# Nanobody design against the chemotaxis protein CheW

The binder covers a patch of the purine-binding chemotaxis protein CheW, from Spirochaetota, that consists mostly of β-strands, with a small stretch of helix and some loop residues. Valine, isoleucine and methionine side chains provide nonpolar surface here, interspersed with polar and charged groups.

Target sequence: MAEDSQFQLVTFRLGEELYGVNIMDVKEIVKLQTIRAIPNAPYYMVGILNLRSEIIPIIDLHRRFHIGTENGDVELDELESGFIILNIQGTKIGIIIDKVSRVVTVNQSDVQEPPQMMGGIGSEYISGVVREEDSYLIILNTQKLFESKELQKIIEIQ

Starting nanobody: QVQLVESGGGLVQAGGTLKLSCAASGSISDAKMAAWYRQAPGKQRELVASIIGESFELYADSVKGRFTISKDNAENTLYLRMNSLKPEDTAVYYCKALLVRRGRLYNYWGQGTQVTVSS

Backbone model:
Amino acid sequence: MAEDSQFQLVTFRLGEELYGVNIMDVKEIVKLQTIRAIPNAPYYMVGILNLRSEIIPIIDLHRRFHIGTENGDVELDELESGFIILNIQGTKIGIIIDKVSRVVTVNQSDVQEPPQMMGGIGSEYISGVVREEDSYLIILNTQKLFESKELQKIIEIQ
Amino acid sequence: QVQLVESGGGLVQAGGTLKLSCAASGSISDAKMAAWYRQAPGKQRELVASIIGESFELYADSVKGRFTISKDNAENTLYLRMNSLKPEDTAVYYCKALLVRRGRLYNYWGQGTQVTVSS
Repeated sequence: MAEDSQFQLVTFRLGEELYGVNIMDVKEIVKLQTIRAIPNAPYYMVGILNLRSEIIPIIDLHRRFHIGTENGDVELDELESGFIILNIQGTKIGIIIDKVSRVVTVNQSDVQEPPQMMGGIGSEYISGVVREEDSYLIILNTQKLFESKELQKIIEIQ
Repeated sequence: QVQLVESGGGLVQAGGTLKLSCAASGSISDAKMAAWYRQAPGKQRELVASIIGESFELYADSVKGRFTISKDNAENTLYLRMNSLKPEDTAVYYCKALLVRRGRLYNYWGQGTQVTVSS
């Protein structure tokens, strides 16, 4: 019990599934606002956000992980949807989320290994899962969401 | 070595209003999270309201529309304004700050302040 480490996740919805990222990787959370499209960007990059004179690339994880293709595009809600600004390998990257939920504390001992596929997402992008009553909280591996060459391409487009 | 001290608790009738304060001995402007938790007798401590990063506010469903969290970075103080109080809001309320120091995340908790809502 004294040896069980704890950490905090910012949780959110992508489609019908609940995801979390380590709060240490979260720089900021902002409400939806206009983003500027960039020609020739990777298919999962929807554009850039100007946040207080800082240019932040915005990534659509629905596209990156092919979420929601069976049911059509996920409709974003101005009141519940937003951008989570992450620090990934020293780079600020914004992700679109369908709904910000809450901050939760997780005991490391409650974290289970993911199956090979979960929610259409390969296990290399998932650091673990936590069983909820009738679902799972999928913990994203923030630092592995993009390969170094992908990050370099994203940075160079800006 | 940041100390958090809550104040403003007390006894109030249902439907009443209280404002809790949490004075920090150091800067909380760069906190990853500043939050209020509460713990009723025999229950687990639960999150009530939080500010994530600079300004993003999240509330427990049970307090949405009734409670408002805010912080004053110049005074290093976190607030919780509680309106339309109910007996089920009776609890010890705790202030929490998550701060990064030298690349490590530190949890700082206050001692708590009692809020009692009478019917």

All structures and effects described here come from a structural model and have not been verified by experiment. Residues are numbered sequentially along each chain, not by an antibody scheme.

In the starting design, K32 of CDR1 lies against target I23 and M24 and hydrogen-bonds to the backbone of target M24 and V26. CDR2 covers strand residues, including target I29, V100 and V103, while CDR3 meets target Q8 and the helix. Each variant is built on the current lead and compared with it.

## 1. E54A/F56L/V100P

Binder E54 sits near the like-charged target E28, and its CDR2 neighbor F56 rests on target I29 and V100. The binder's own V100, in CDR3, touches target M24.

The triple swap is predicted to bind much worse, so the starting design remains the lead. The variant has no reliable placement on the target. Lost nonpolar packing or a proline-distorted loop could be responsible, but the swaps cannot be judged separately.

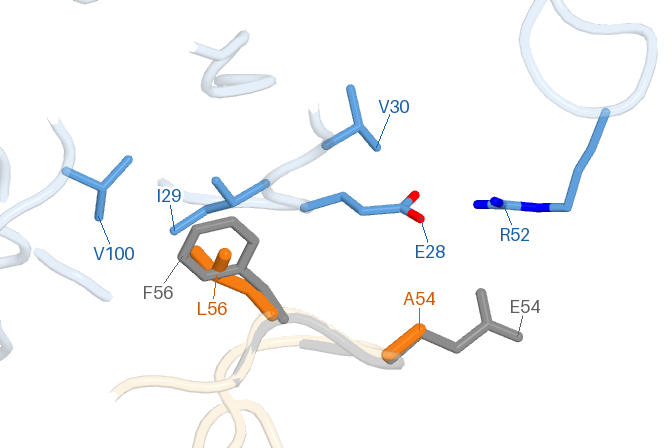
F56L and E54A, laid onto the earlier pose near target E28, I29 and V100, with old side chains in gray, new ones in orange and target residues in blue. Throughout, dashed lines are the polar contacts of just the one model drawn; the description keeps to bonds found in a majority of the models.

## 2. L98M

Binder L98, in CDR3, contacts target Q8 and I23. Methionine here is predicted to strengthen binding, and the variant becomes the current lead.

M98 keeps the contact with Q8 and gives up I23, so the contacts alone do not explain the gain. An unbranched, flexible side chain may fit the space more comfortably.

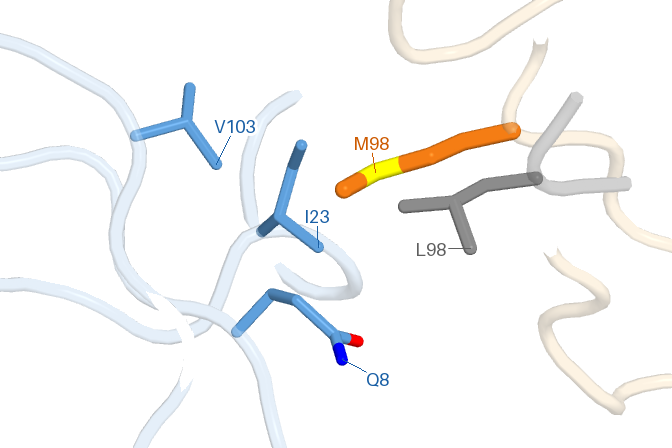
L98M beside target Q8, I23 and V103.

## 3. F56Y

This swap adds a hydroxyl to the binder ring that covers target I29 and V100. Predicted binding is essentially unchanged, and the lead keeps F56.

Y56 touches the same residues, which suggests that the ring does the work and the hydroxyl is simply tolerated.

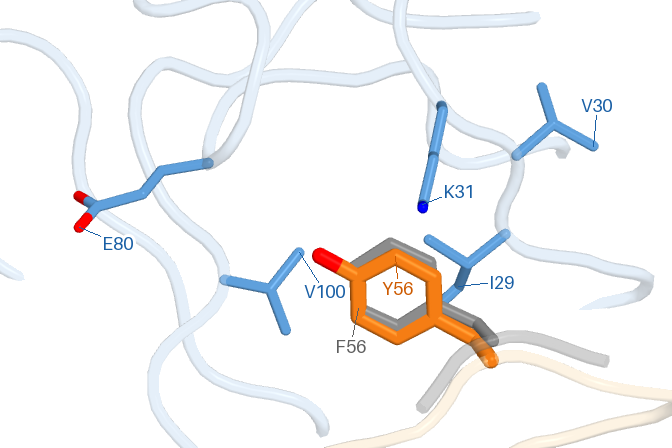
F56Y with target I29, V30, K31, E80 and V100.

## 4. F56A

Alanine cuts binder F56 back to a methyl group at its contact with target I29 and V100. The variant underperforms by a wide margin in silico and is dropped.

No dependable bound arrangement emerges. Since tyrosine is tolerated, the likely requirement is a broad ring to bury these nonpolar side chains. Losing that ring may also have contributed in variant 1.

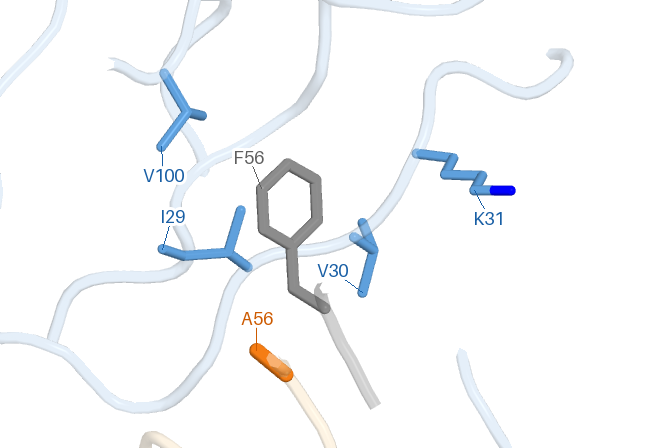
F56A near target I29, V30, K31 and V100.

## 5. E54D/F56L/L105M

In the current lead, binder E54 forms a salt bridge with target R52 while lying close to target E28. Binder F56 covers target I29 and V100, and L105 of CDR3 leans on target Q8 and M24.

Together the swaps are predicted to weaken binding greatly, and none is kept. The model cannot settle on a complex. F56L is shared with variant 1 and again removes the ring, making it a plausible cause, though it is never tested alone.

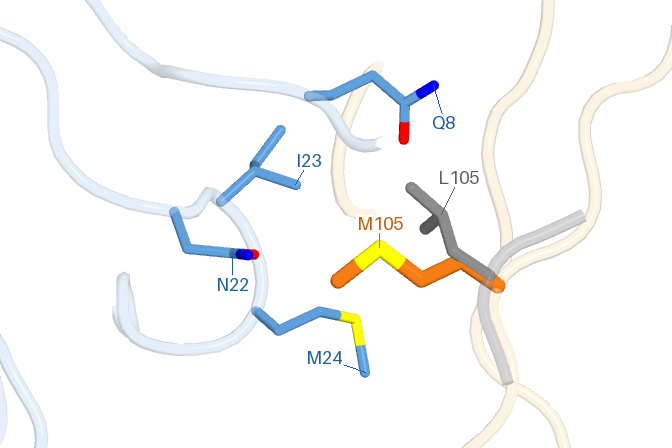
L105M, laid onto the earlier pose beside target Q8, I23 and M24.

## 6. M33Y/E54R/M98F

Binder M33, in CDR1, touches target V103. Binder E54 lies by target E28 and R52, and binder M98 contacts target Q8. This combination is predicted to bind much better, and all three swaps pass into the lead.

Y33 stays on V103, and F98 reaches both Q8 and V103. R54 lies against E28 and R52, losing the salt bridge to R52 and bringing two positive charges close. Binder L58 also loses contact with target V100. The new rings may bury V103 more fully, and the charge reversal may relieve repulsion from E28, but no single swap can take the credit.

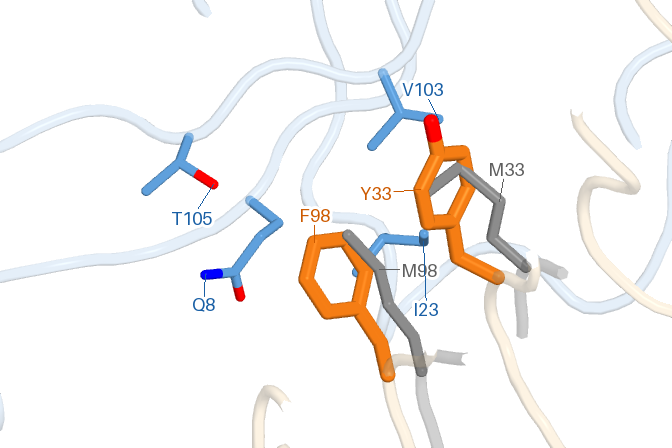
M98F and M33Y with target Q8, I23, V103 and T105.

## 7. V100P

Binder V100, which rests on target M24, now changes to proline on its own. The variant is predicted to bind worse, so valine stays.

P100 makes no lasting target contact, although binder K32 picks up packing against M24. Proline restricts the backbone and removes an amide hydrogen, which may draw this part of CDR3 away from the helix.

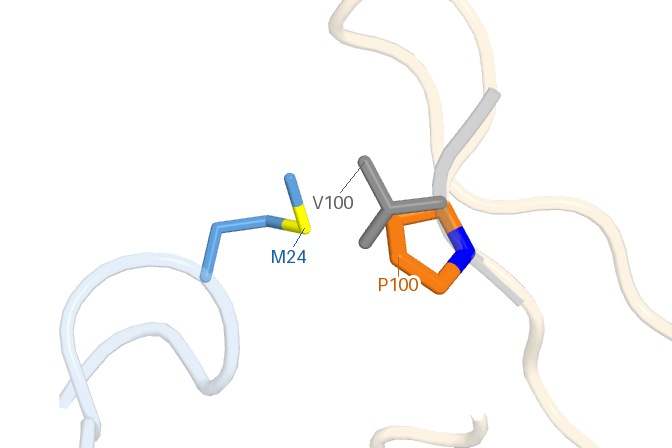
V100P near target M24.

## 8. L105V

Binder L105 contacts target Q8 and M24, and valine is one carbon smaller. The swap underperforms in silico and is not carried forward.

V105 still touches both residues. The contact partners offer no explanation, but a shorter side chain that branches next to the backbone may fill the space less well.

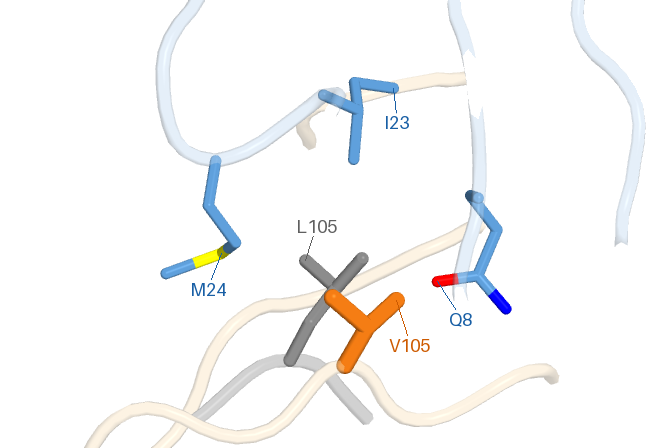
L105V beside target Q8, I23 and M24.

## 9. L105F

Phenylalanine replaces the same binder leucine against target Q8 and M24. Predicted binding is far weaker, and L105 remains.

The variant cannot be placed on the target with any certainty. The ring may be too bulky or rigid for this spot. Taken with the valine result, this suggests a narrow preference for leucine's size and shape.

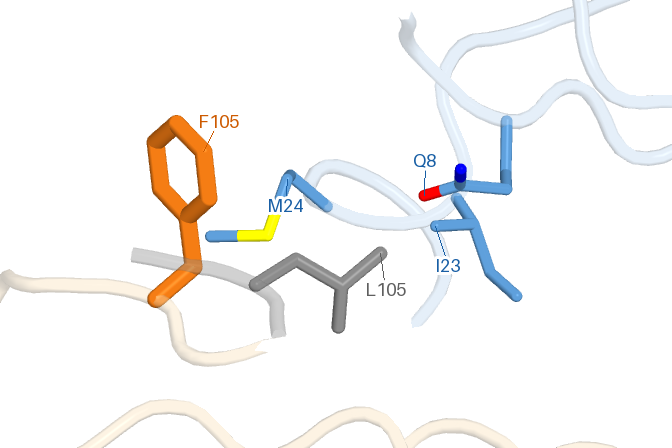
L105F near target Q8, I23 and M24.

## 10. Y33E

Binder Y33 covers target V103, and this swap exchanges its ring for an acidic side chain. The variant is predicted to bind much worse and is set aside.

E33 still reaches V103. Elsewhere, binder F56 gains contact with target V30, and binder L58 with target R102. These additions apparently do not offset the loss of the ring and the cost of stripping water from a carboxylate against a nonpolar valine.

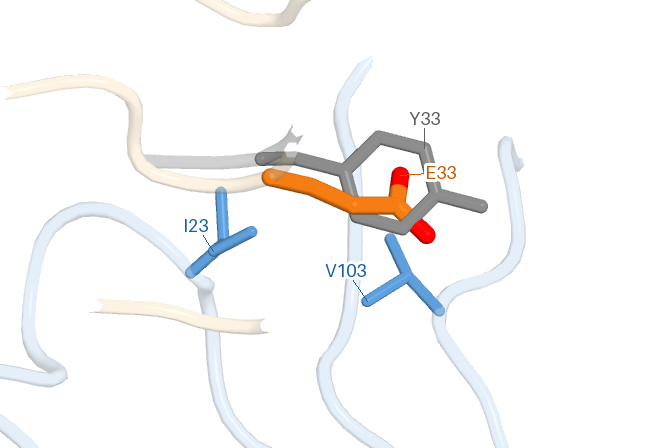
Y33E with target I23 and V103.

## 11. L58F

Binder L58, in CDR2, only grazes target V100, S101 and R102. Enlarging it to phenylalanine is predicted to weaken binding sharply, so the lead keeps leucine.

F58 settles against S101, a contact that does not account for the loss. One possibility is that the ring crowds the strand and disturbs how CDR2 sits.

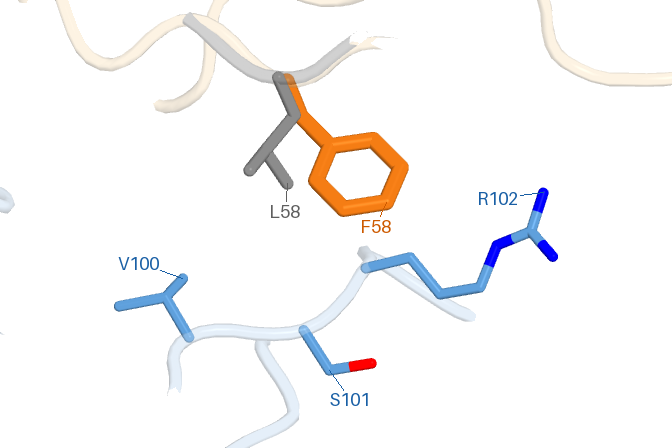
L58F beside target V100, S101 and R102.

## 12. R54Y

Binder R54 lies along target E28 and R52, and tyrosine offers a large but uncharged replacement. The variant underperforms the current lead in silico, and arginine is retained.

Y54 touches E28 but no longer R52. Arginine's reach and its positive charge near E28 probably outweigh any repulsion from R52.

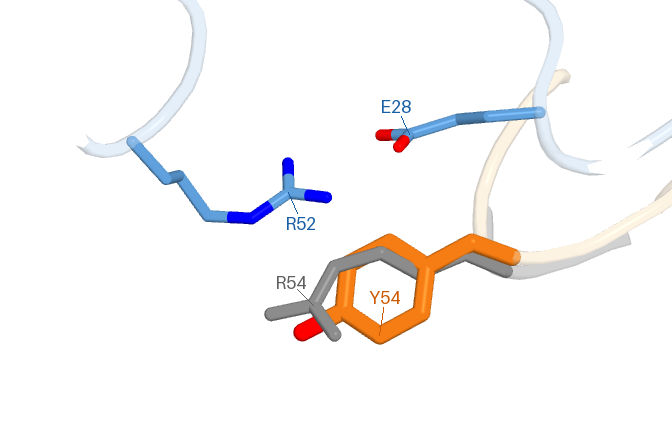
R54Y with target E28 and R52.

## 13. S29A/F98L/V100P

Binder S29, in CDR1, has no consistent target contact. Binder F98 touches target Q8 and V103, and binder V100 touches target M24. The combination is predicted to bind much worse and is discarded.

Neither A29 nor P100 holds a target contact, and L98 meets target Q8 and I23 but not V103. Binder L105 loses Q8, while binder L58 gains target V100. The drop exceeds that of V100P alone, so losing the ring at 98 may add to the damage, though this variant does not isolate it.

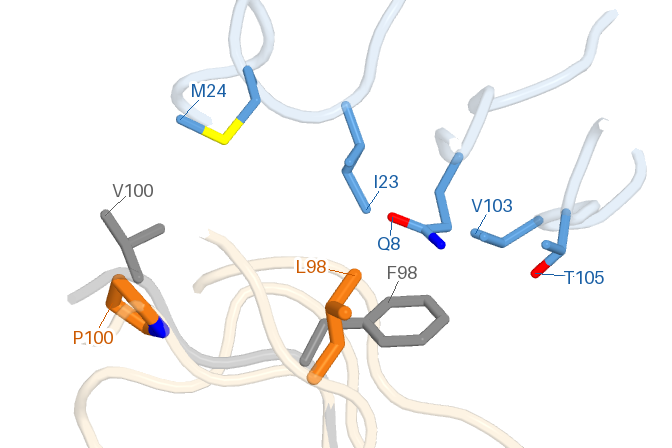
F98L and V100P near target Q8, I23, M24 and V103.

## 14. G53A

Binder G53, in CDR2, has no side chain and no persistent contact with the target. Adding a methyl group is predicted to strengthen binding, and the variant takes over as the lead.

A53 nestles against target E28, and the neighboring binder R54 now forms a salt bridge with that glutamate. Alanine may both fill a small gap and steady the loop in a shape that favors the charge pair.

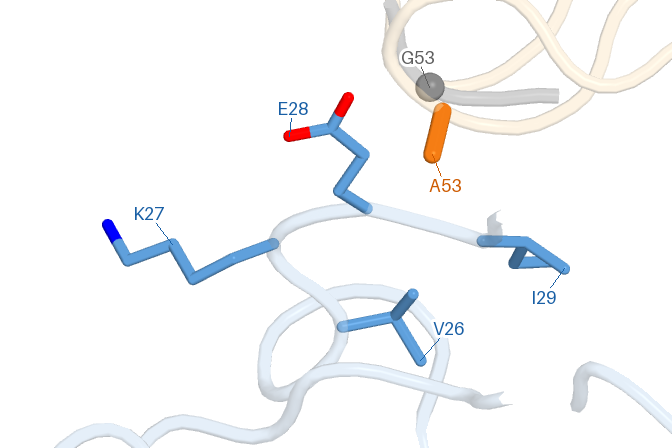
G53A beside target V26, K27, E28 and I29.

## 15. A53Q

Glutamine puts a longer, polar side chain where binder A53 touches target E28. The variant is predicted to bind worse, so A53 stays.

Q53 contacts target V26, K27 and E28 and hydrogen-bonds to the backbone of V26 and K27. More contacts need not mean a better fit: burying an amide and fixing a flexible side chain may cost more than these bonds return.

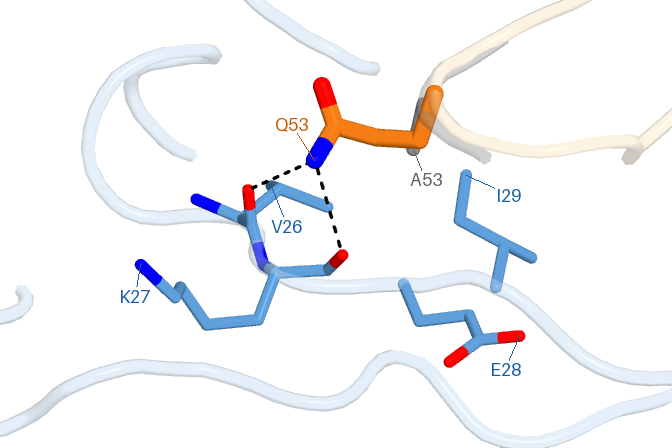
A53Q with target V26, K27, E28 and I29.

## 16. S29A

Binder S29, which does not stably engage the target, loses its hydroxyl in a single swap. The variant performs about the same in silico, and the lead is unchanged.

A29 also stays clear of steady contact. This suggests that the loss in variant 13 comes mainly from its CDR3 swaps.

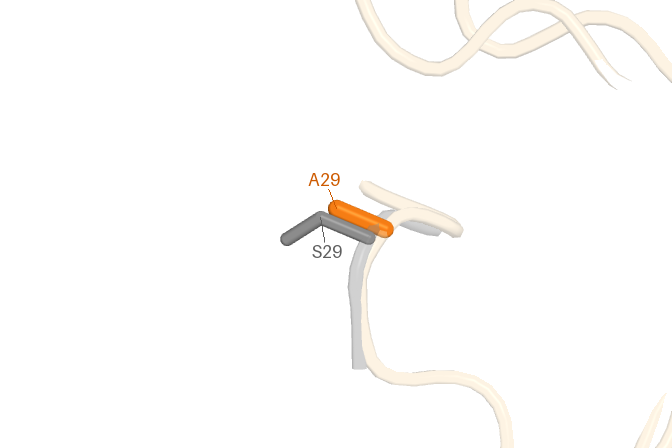
S29A, with no target residue close enough to be drawn.

## Final design

The best design is variant 14, which differs from the start by M33Y/G53A/E54R/L98F. It is predicted to bind much better than the starting nanobody, and its interface is modelled with confidence.

Final sequence: QVQLVESGGGLVQAGGTLKLSCAASGSISDAKYAAWYRQAPGKQRELVASIIARSFELYADSVKGRFTISKDNAENTLYLRMNSLKPEDTAVYYCKAFLVRRGRLYNYWGQGTQVTVSS

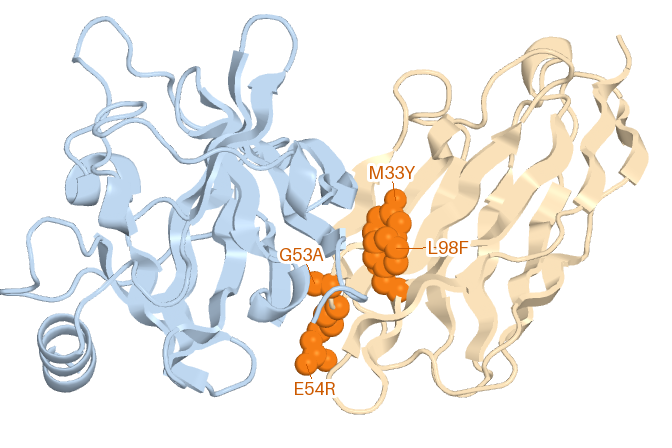
The whole final complex, with the target in pale blue, the binder in pale orange and side chains that differ from the start as orange spheres.

## What this surface wants from a binder

The predictions favor aromatic side chains over the target's strands. Binder position 56 accepts phenylalanine or tyrosine against target I29 and V100. Binder Y33 on target V103 and binder F98 on target Q8 belong to the best combination, though their gain is shared with binder R54. Near target E28, the preferred binder pair is a small alanine at 53 and a salt-bridging arginine at 54.

Around target M24, the predictions favor aliphatic side chains, with valine at binder position 100 and leucine at 105. Binder K32, on the helix and the backbone of target V26, and binder I52, on target I29 and V103, also carry the interface but are never varied.

The binder changes to avoid, by these predictions, are removing the ring at 56, placing glutamate at 33 or proline at 100, and exchanging R54 for tyrosine. Extra bulk at 58 or 105, a shorter side chain at 105 and glutamine at 53 are also disfavored, even where contacts are kept or added.